# Recognition of a pigeon pea retrotransposon protein by a minibinder

The target is the retrovirus-related Pol polyprotein from transposon TNT 1-94 of Cajanus cajan, or possibly one domain of it.

Target sequence: MASAPKKLFIPQTFSSPISSKLSDDNFLMWRQQVESTIRGYRLQKHILGETHVPPRYKTDEEEAKWVLSAEYENFYQQDNLLKSWLLESMEPQFKVRMVGYEWCHQMWRNLETYFASQTKAHVKQLKIQLRGIKKTIAINQYLLEIKKIVDTLAVIGSPLDTTEHIDTIFDGLPEEYDPFVTSVLTRTED

Starting binder: EEDEEEEIRELLRILSPEQRETFLAIADYLEEYIDYFRRYNGDDNYDPSEKTVRVIYELIENEE

All structures and outcomes here are computed from models of the interface, not measured.

## 1. E58G

E58G is predicted to leave affinity much as it is. Neither the glutamate nor the glycine, in the binder's fourth helix, keeps steady contact with the target, so removing the side chain sacrifices no interaction. The starting binder remains the working design.

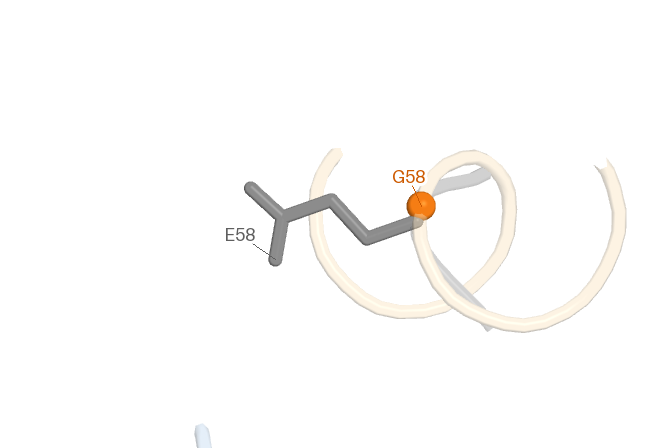
E58G, with no target residue near enough to draw; close-ups show the old side chain in gray, the new in orange and target residues in blue. In every panel, a dashed line is a polar contact in that particular model; a bond that most other predictions lack is treated as absent in the text.

## 2. E4Y

In the modelled complex, E4Y is an affinity-neutral change. The glutamate, in the binder's first helix, only grazes target R187, and the tyrosine only grazes target T186. The ring apparently finds little surface to cover, and the mutation is dropped.

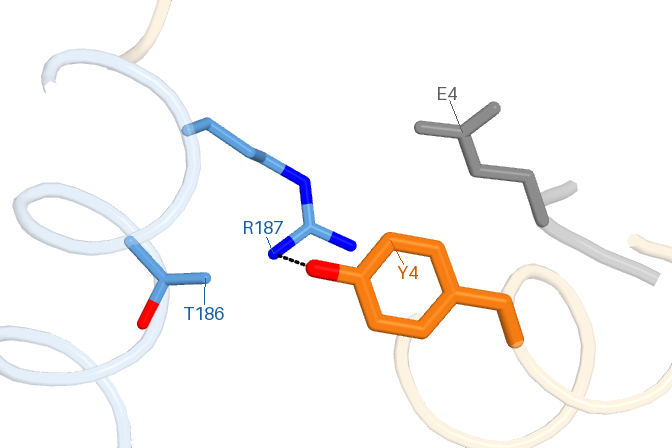
E4Y with target T186 and R187.

## 3. A25E and S49D

For A25E with S49D, the predicted verdict is a loss. Position 25, in the second helix, rests against target I139 as either residue. In the fourth helix, S49 brushes target T162 and I166, whereas D49 presses against both. Binder L11 gains contact with target P179, but E18 loses its salt bridge to target K135 and P48 leaves target T162.

A carboxylate beside nonpolar I166 may be costly to strip of water, though this mutant cannot separate the two mutations. Neither is kept.

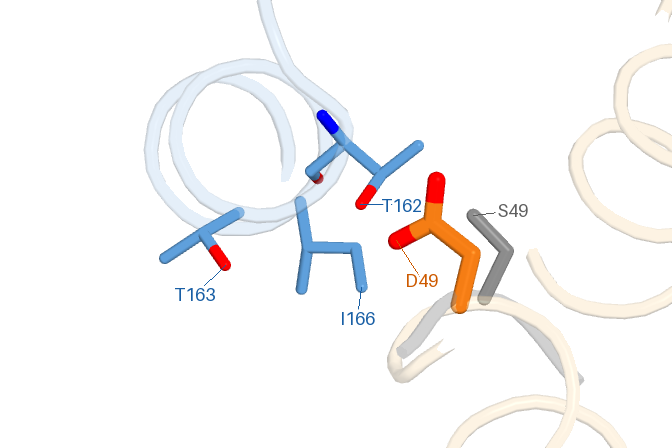
S49D with target T162, T163 and I166.

## 4. I8N and S49A

Introducing I8N and S49A is expected to raise binding. Position 8, in the first helix, stays at the fringe of target R187, and A49 skims target T162 and I166 as the serine does. Elsewhere, binder L59 gains contact with target V184.

Alanine favors helices and may suit the neighborhood of I166, but the contacts explain little, and neither mutation can be credited alone. This mutant becomes the working design.

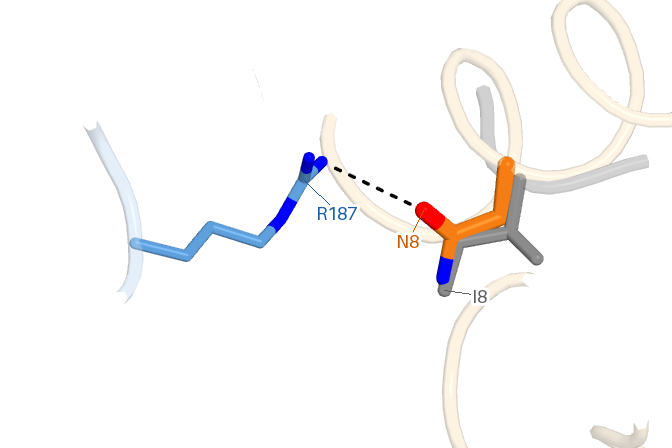
I8N with target R187.

## 5. L59I

Between the working design and the L59I mutant, neither is predicted to bind clearly better. The leucine, in the fourth helix, lies against target F180, V184 and R187. Isoleucine keeps F180 and R187 but loses V184, suggesting that this contact is dispensable. L59 stays.

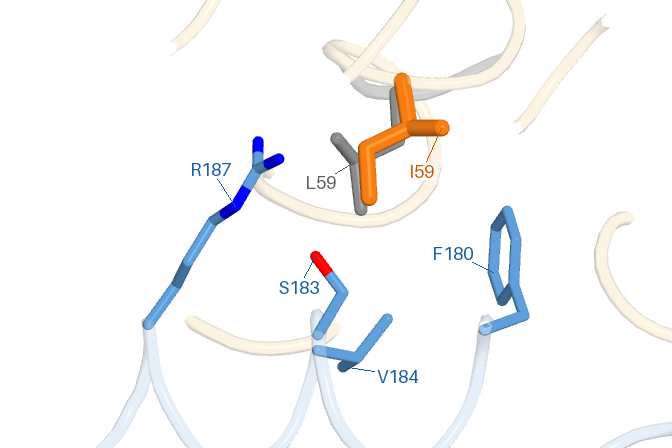
L59I with target F180, S183, V184 and R187.

## 6. E4D

E4D leaves predicted affinity essentially unchanged. Shortening this first-helix side chain preserves its charge, and neither form holds a steady contact with the target. As with E4Y, the position seems peripheral, and E4 is retained.

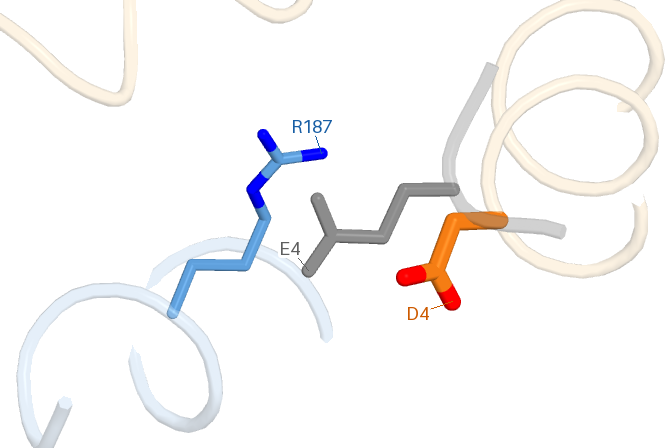
E4D with target R187.

## 7. Y33T

The Y33T mutant is computed to be affinity-neutral. Y33, in the loop after the second helix, leans on target H165, which the smaller threonine scarcely reaches. Meanwhile binder I26 picks up target I139. Either the ring contributes little or the new contact offsets its loss. The mutation is not adopted.

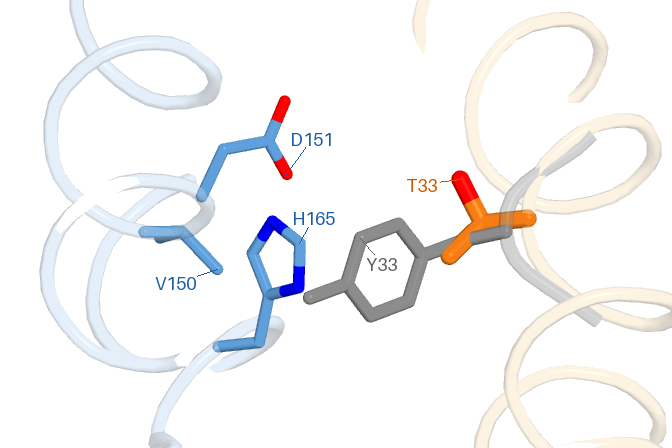
Y33T with target V150, D151 and H165.

## 8. E4Q and I56E

The verdict on E4Q with I56E is a large predicted loss. In the working design, E4 has no steady partner, while I56, in the fourth helix, makes hydrophobic contact with target V184. The mutant cannot be placed reliably on the target, so its contacts are unknown.

Since position 4 tolerates tyrosine and aspartate, the likelier cause is the charge that I56E brings to a nonpolar surface, although the pair does not isolate it. Both are discarded.

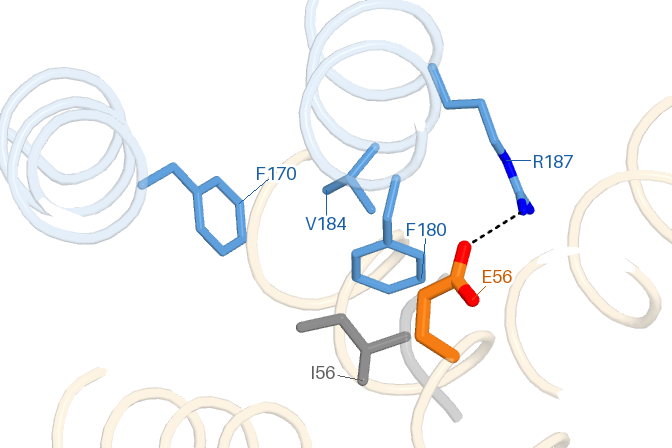
I56E with target F170, F180, V184 and R187.

## 9. Y29F and L59F

Introducing Y29F and L59F is predicted to lower binding. Y29, in the second helix, lies against target L143, K147, H165 and I169 and hydrogen-bonds to H165. Phenylalanine preserves the packing but lacks the hydroxyl for that bond. At position 59, phenylalanine keeps target R187 and loses F180 and V184, while binder I26 gains target L173.

The missing hydrogen bond, a poor fit of the larger side chain at 59, or both could be responsible. The working design stands.

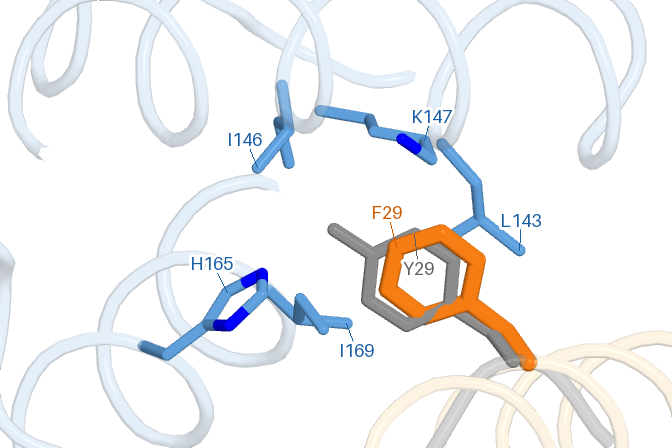
Y29F with target L143, I146, K147, H165 and I169.

## 10. Y46V

Neither the working design nor the Y46V mutant emerges as the better predicted binder. Y46, in the loop before the fourth helix, makes only glancing contact with target T162, and valine has no steady partner. There is apparently little to lose here, and Y46 remains.

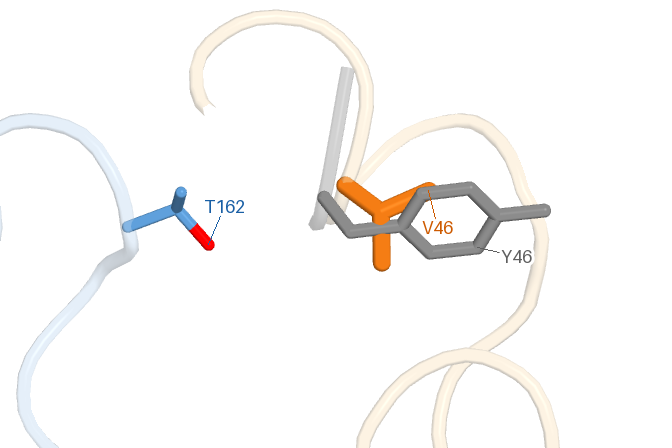
Y46V with target T162.

## 11. I56K

I56K sharply weakens predicted affinity. Lysine loses the isoleucine's contact with target V184 and finds no steady replacement. The whole binder shifts: F23 comes away from target F170, L173 and Y177, while I26 gains target I139 and L173, and P48 gains target I166.

Here a single mutation isolates position 56. Together with the mutant carrying I56E, it suggests that charge of either sign disturbs the hydrophobic packing that seats the binder. I56 is kept.

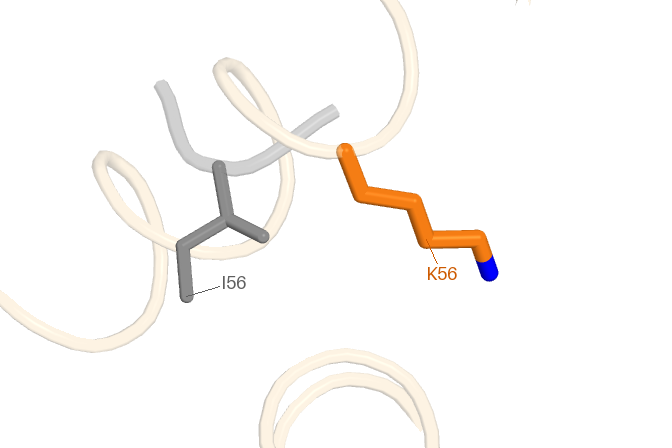
I56K, with the old binder laid onto the new pose and no target residue near enough to draw.

## 12. I26V

In the model, I26V is an affinity-neutral change. I26, in the second helix, touches target L143, I169 and F170, whereas the shorter valine reaches only I169. The contacts do not explain why this costs so little, though valine is still nonpolar and β-branched. The working design keeps I26.

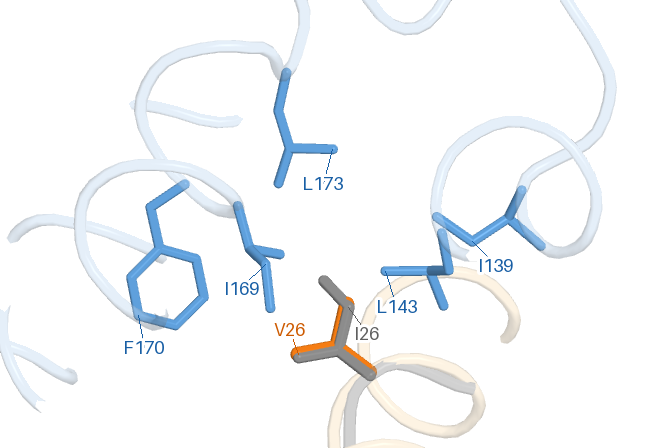
I26V with target I139, L143, I169, F170 and L173.

## 13. F23D and A25H

For F23D with A25H, the computed verdict is a large loss. Both sit in the second helix, where F23 nestles among target F170, L173, Y177, F180 and V181, and A25 meets target I139. No trustworthy binding arrangement emerges for the mutant.

Replacing an aromatic ring with a short, charged group in this hydrophobic cluster is the probable cause, but the added bulk of H25 may contribute. Neither mutation goes forward.

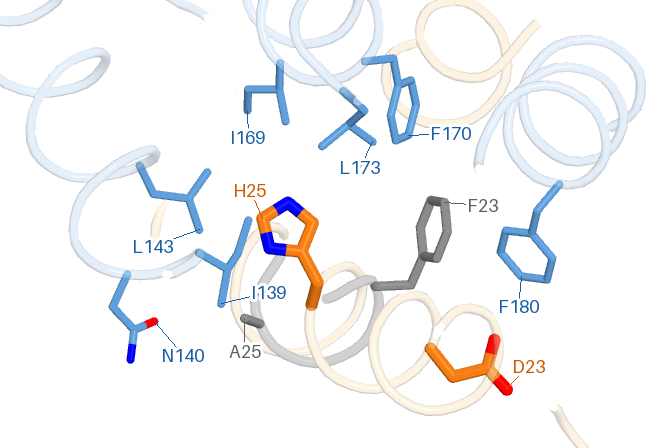
F23D and A25H, laid onto the earlier design's pose, with target residues including I139, F170, L173 and F180.

## 14. A25E and F37Y

Introducing A25E and F37Y is expected to leave binding about the same. E25 preserves the alanine's contact with target I139. In the third helix, F37 has no steady partner, but Y37 settles against target T162 and H165 and hydrogen-bonds to H165.

These contacts bring no net predicted gain, so they may be worth little or may offset a cost of E25. If E25 is harmless, D49 is the likelier cause of the loss in mutant 3. The pair is not retained.

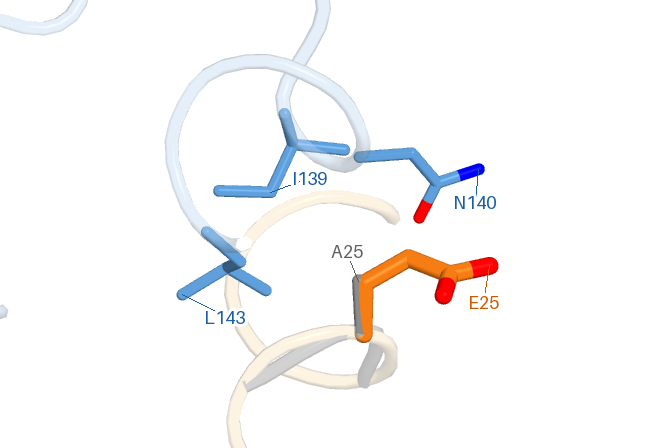
A25E with target I139, N140 and L143.

## 15. Y33D

Of the working design and the Y33D mutant, the mutant is the better predicted binder. The loop residue gives up the tyrosine's contact with target H165 and just reaches target K147. Binder F37 now rests on H165 and makes a backbone hydrogen bond to target T162. Binder Y40 gains target P159, while T22 loses target K135.

Because Y33T is neutral, removing the ring seems insufficient by itself. Aspartate may favor a loop shape that brings the third helix onto the target, or benefit from the positive charge of K147, although no salt bridge appears. Y33D joins the working design.

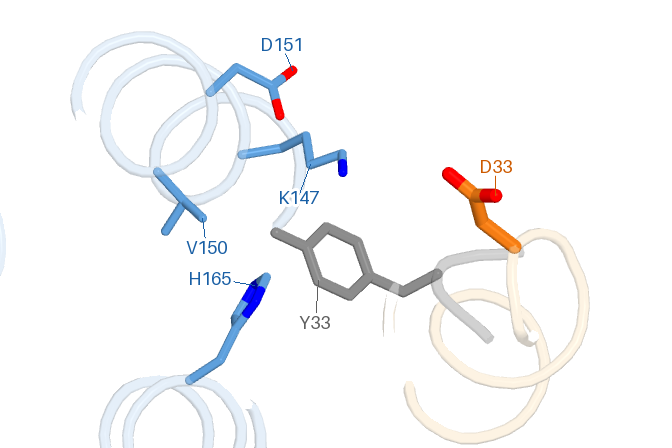
Y33D with target K147, V150, D151 and H165.

## What the target favors

The best design overall carries I8N, S49A and Y33D, and its predicted binding is far better than that of the starting binder.

Final binder: EEDEEEENRELLRILSPEQRETFLAIADYLEEDIDYFRRYNGDDNYDPAEKTVRVIYELIENEE

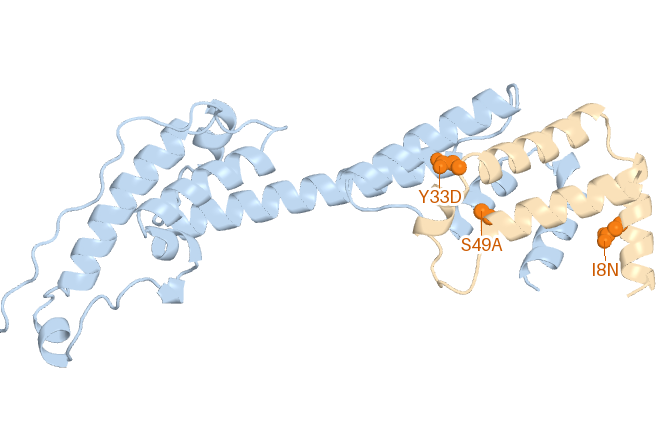
The final complex, with the target in pale blue, the binder in pale orange and the side chains that differ from the start as orange spheres.

The predictions favor a hydrophobic center. Binder F23 supplies an aromatic ring to target F170, Y177 and F180, while I26, L30 and T52 cover the patch formed by target I166, I169 and F170. Valine also serves at 26. Binder L11, L12, L15, V55 and L59 extend the nonpolar cover across target F180, V184 and R187, with isoleucine acceptable at 59. Position 56 appears to need a hydrophobic side chain, even though I56 is not among the final model's steady contacts.

Around this center, the models favor matched polar groups. Binder E18 pairs with target K135, and T22, Y29 and K51 hydrogen-bond to target Y177, H165 and the T188 backbone, respectively. Aspartate is preferred at 33, where it accompanies backbone hydrogen bonds from binder F37 and Y40 to target T162. N8 and A49 are favored as a pair.

The predictions argue most clearly against charge at binder position 56. On the weaker evidence of paired mutations, they also disfavor aspartate at 23 or 49, and Y29F combined with L59F. The substitutions tried alone at the peripheral positions 4, 46 and 58 make little predicted difference.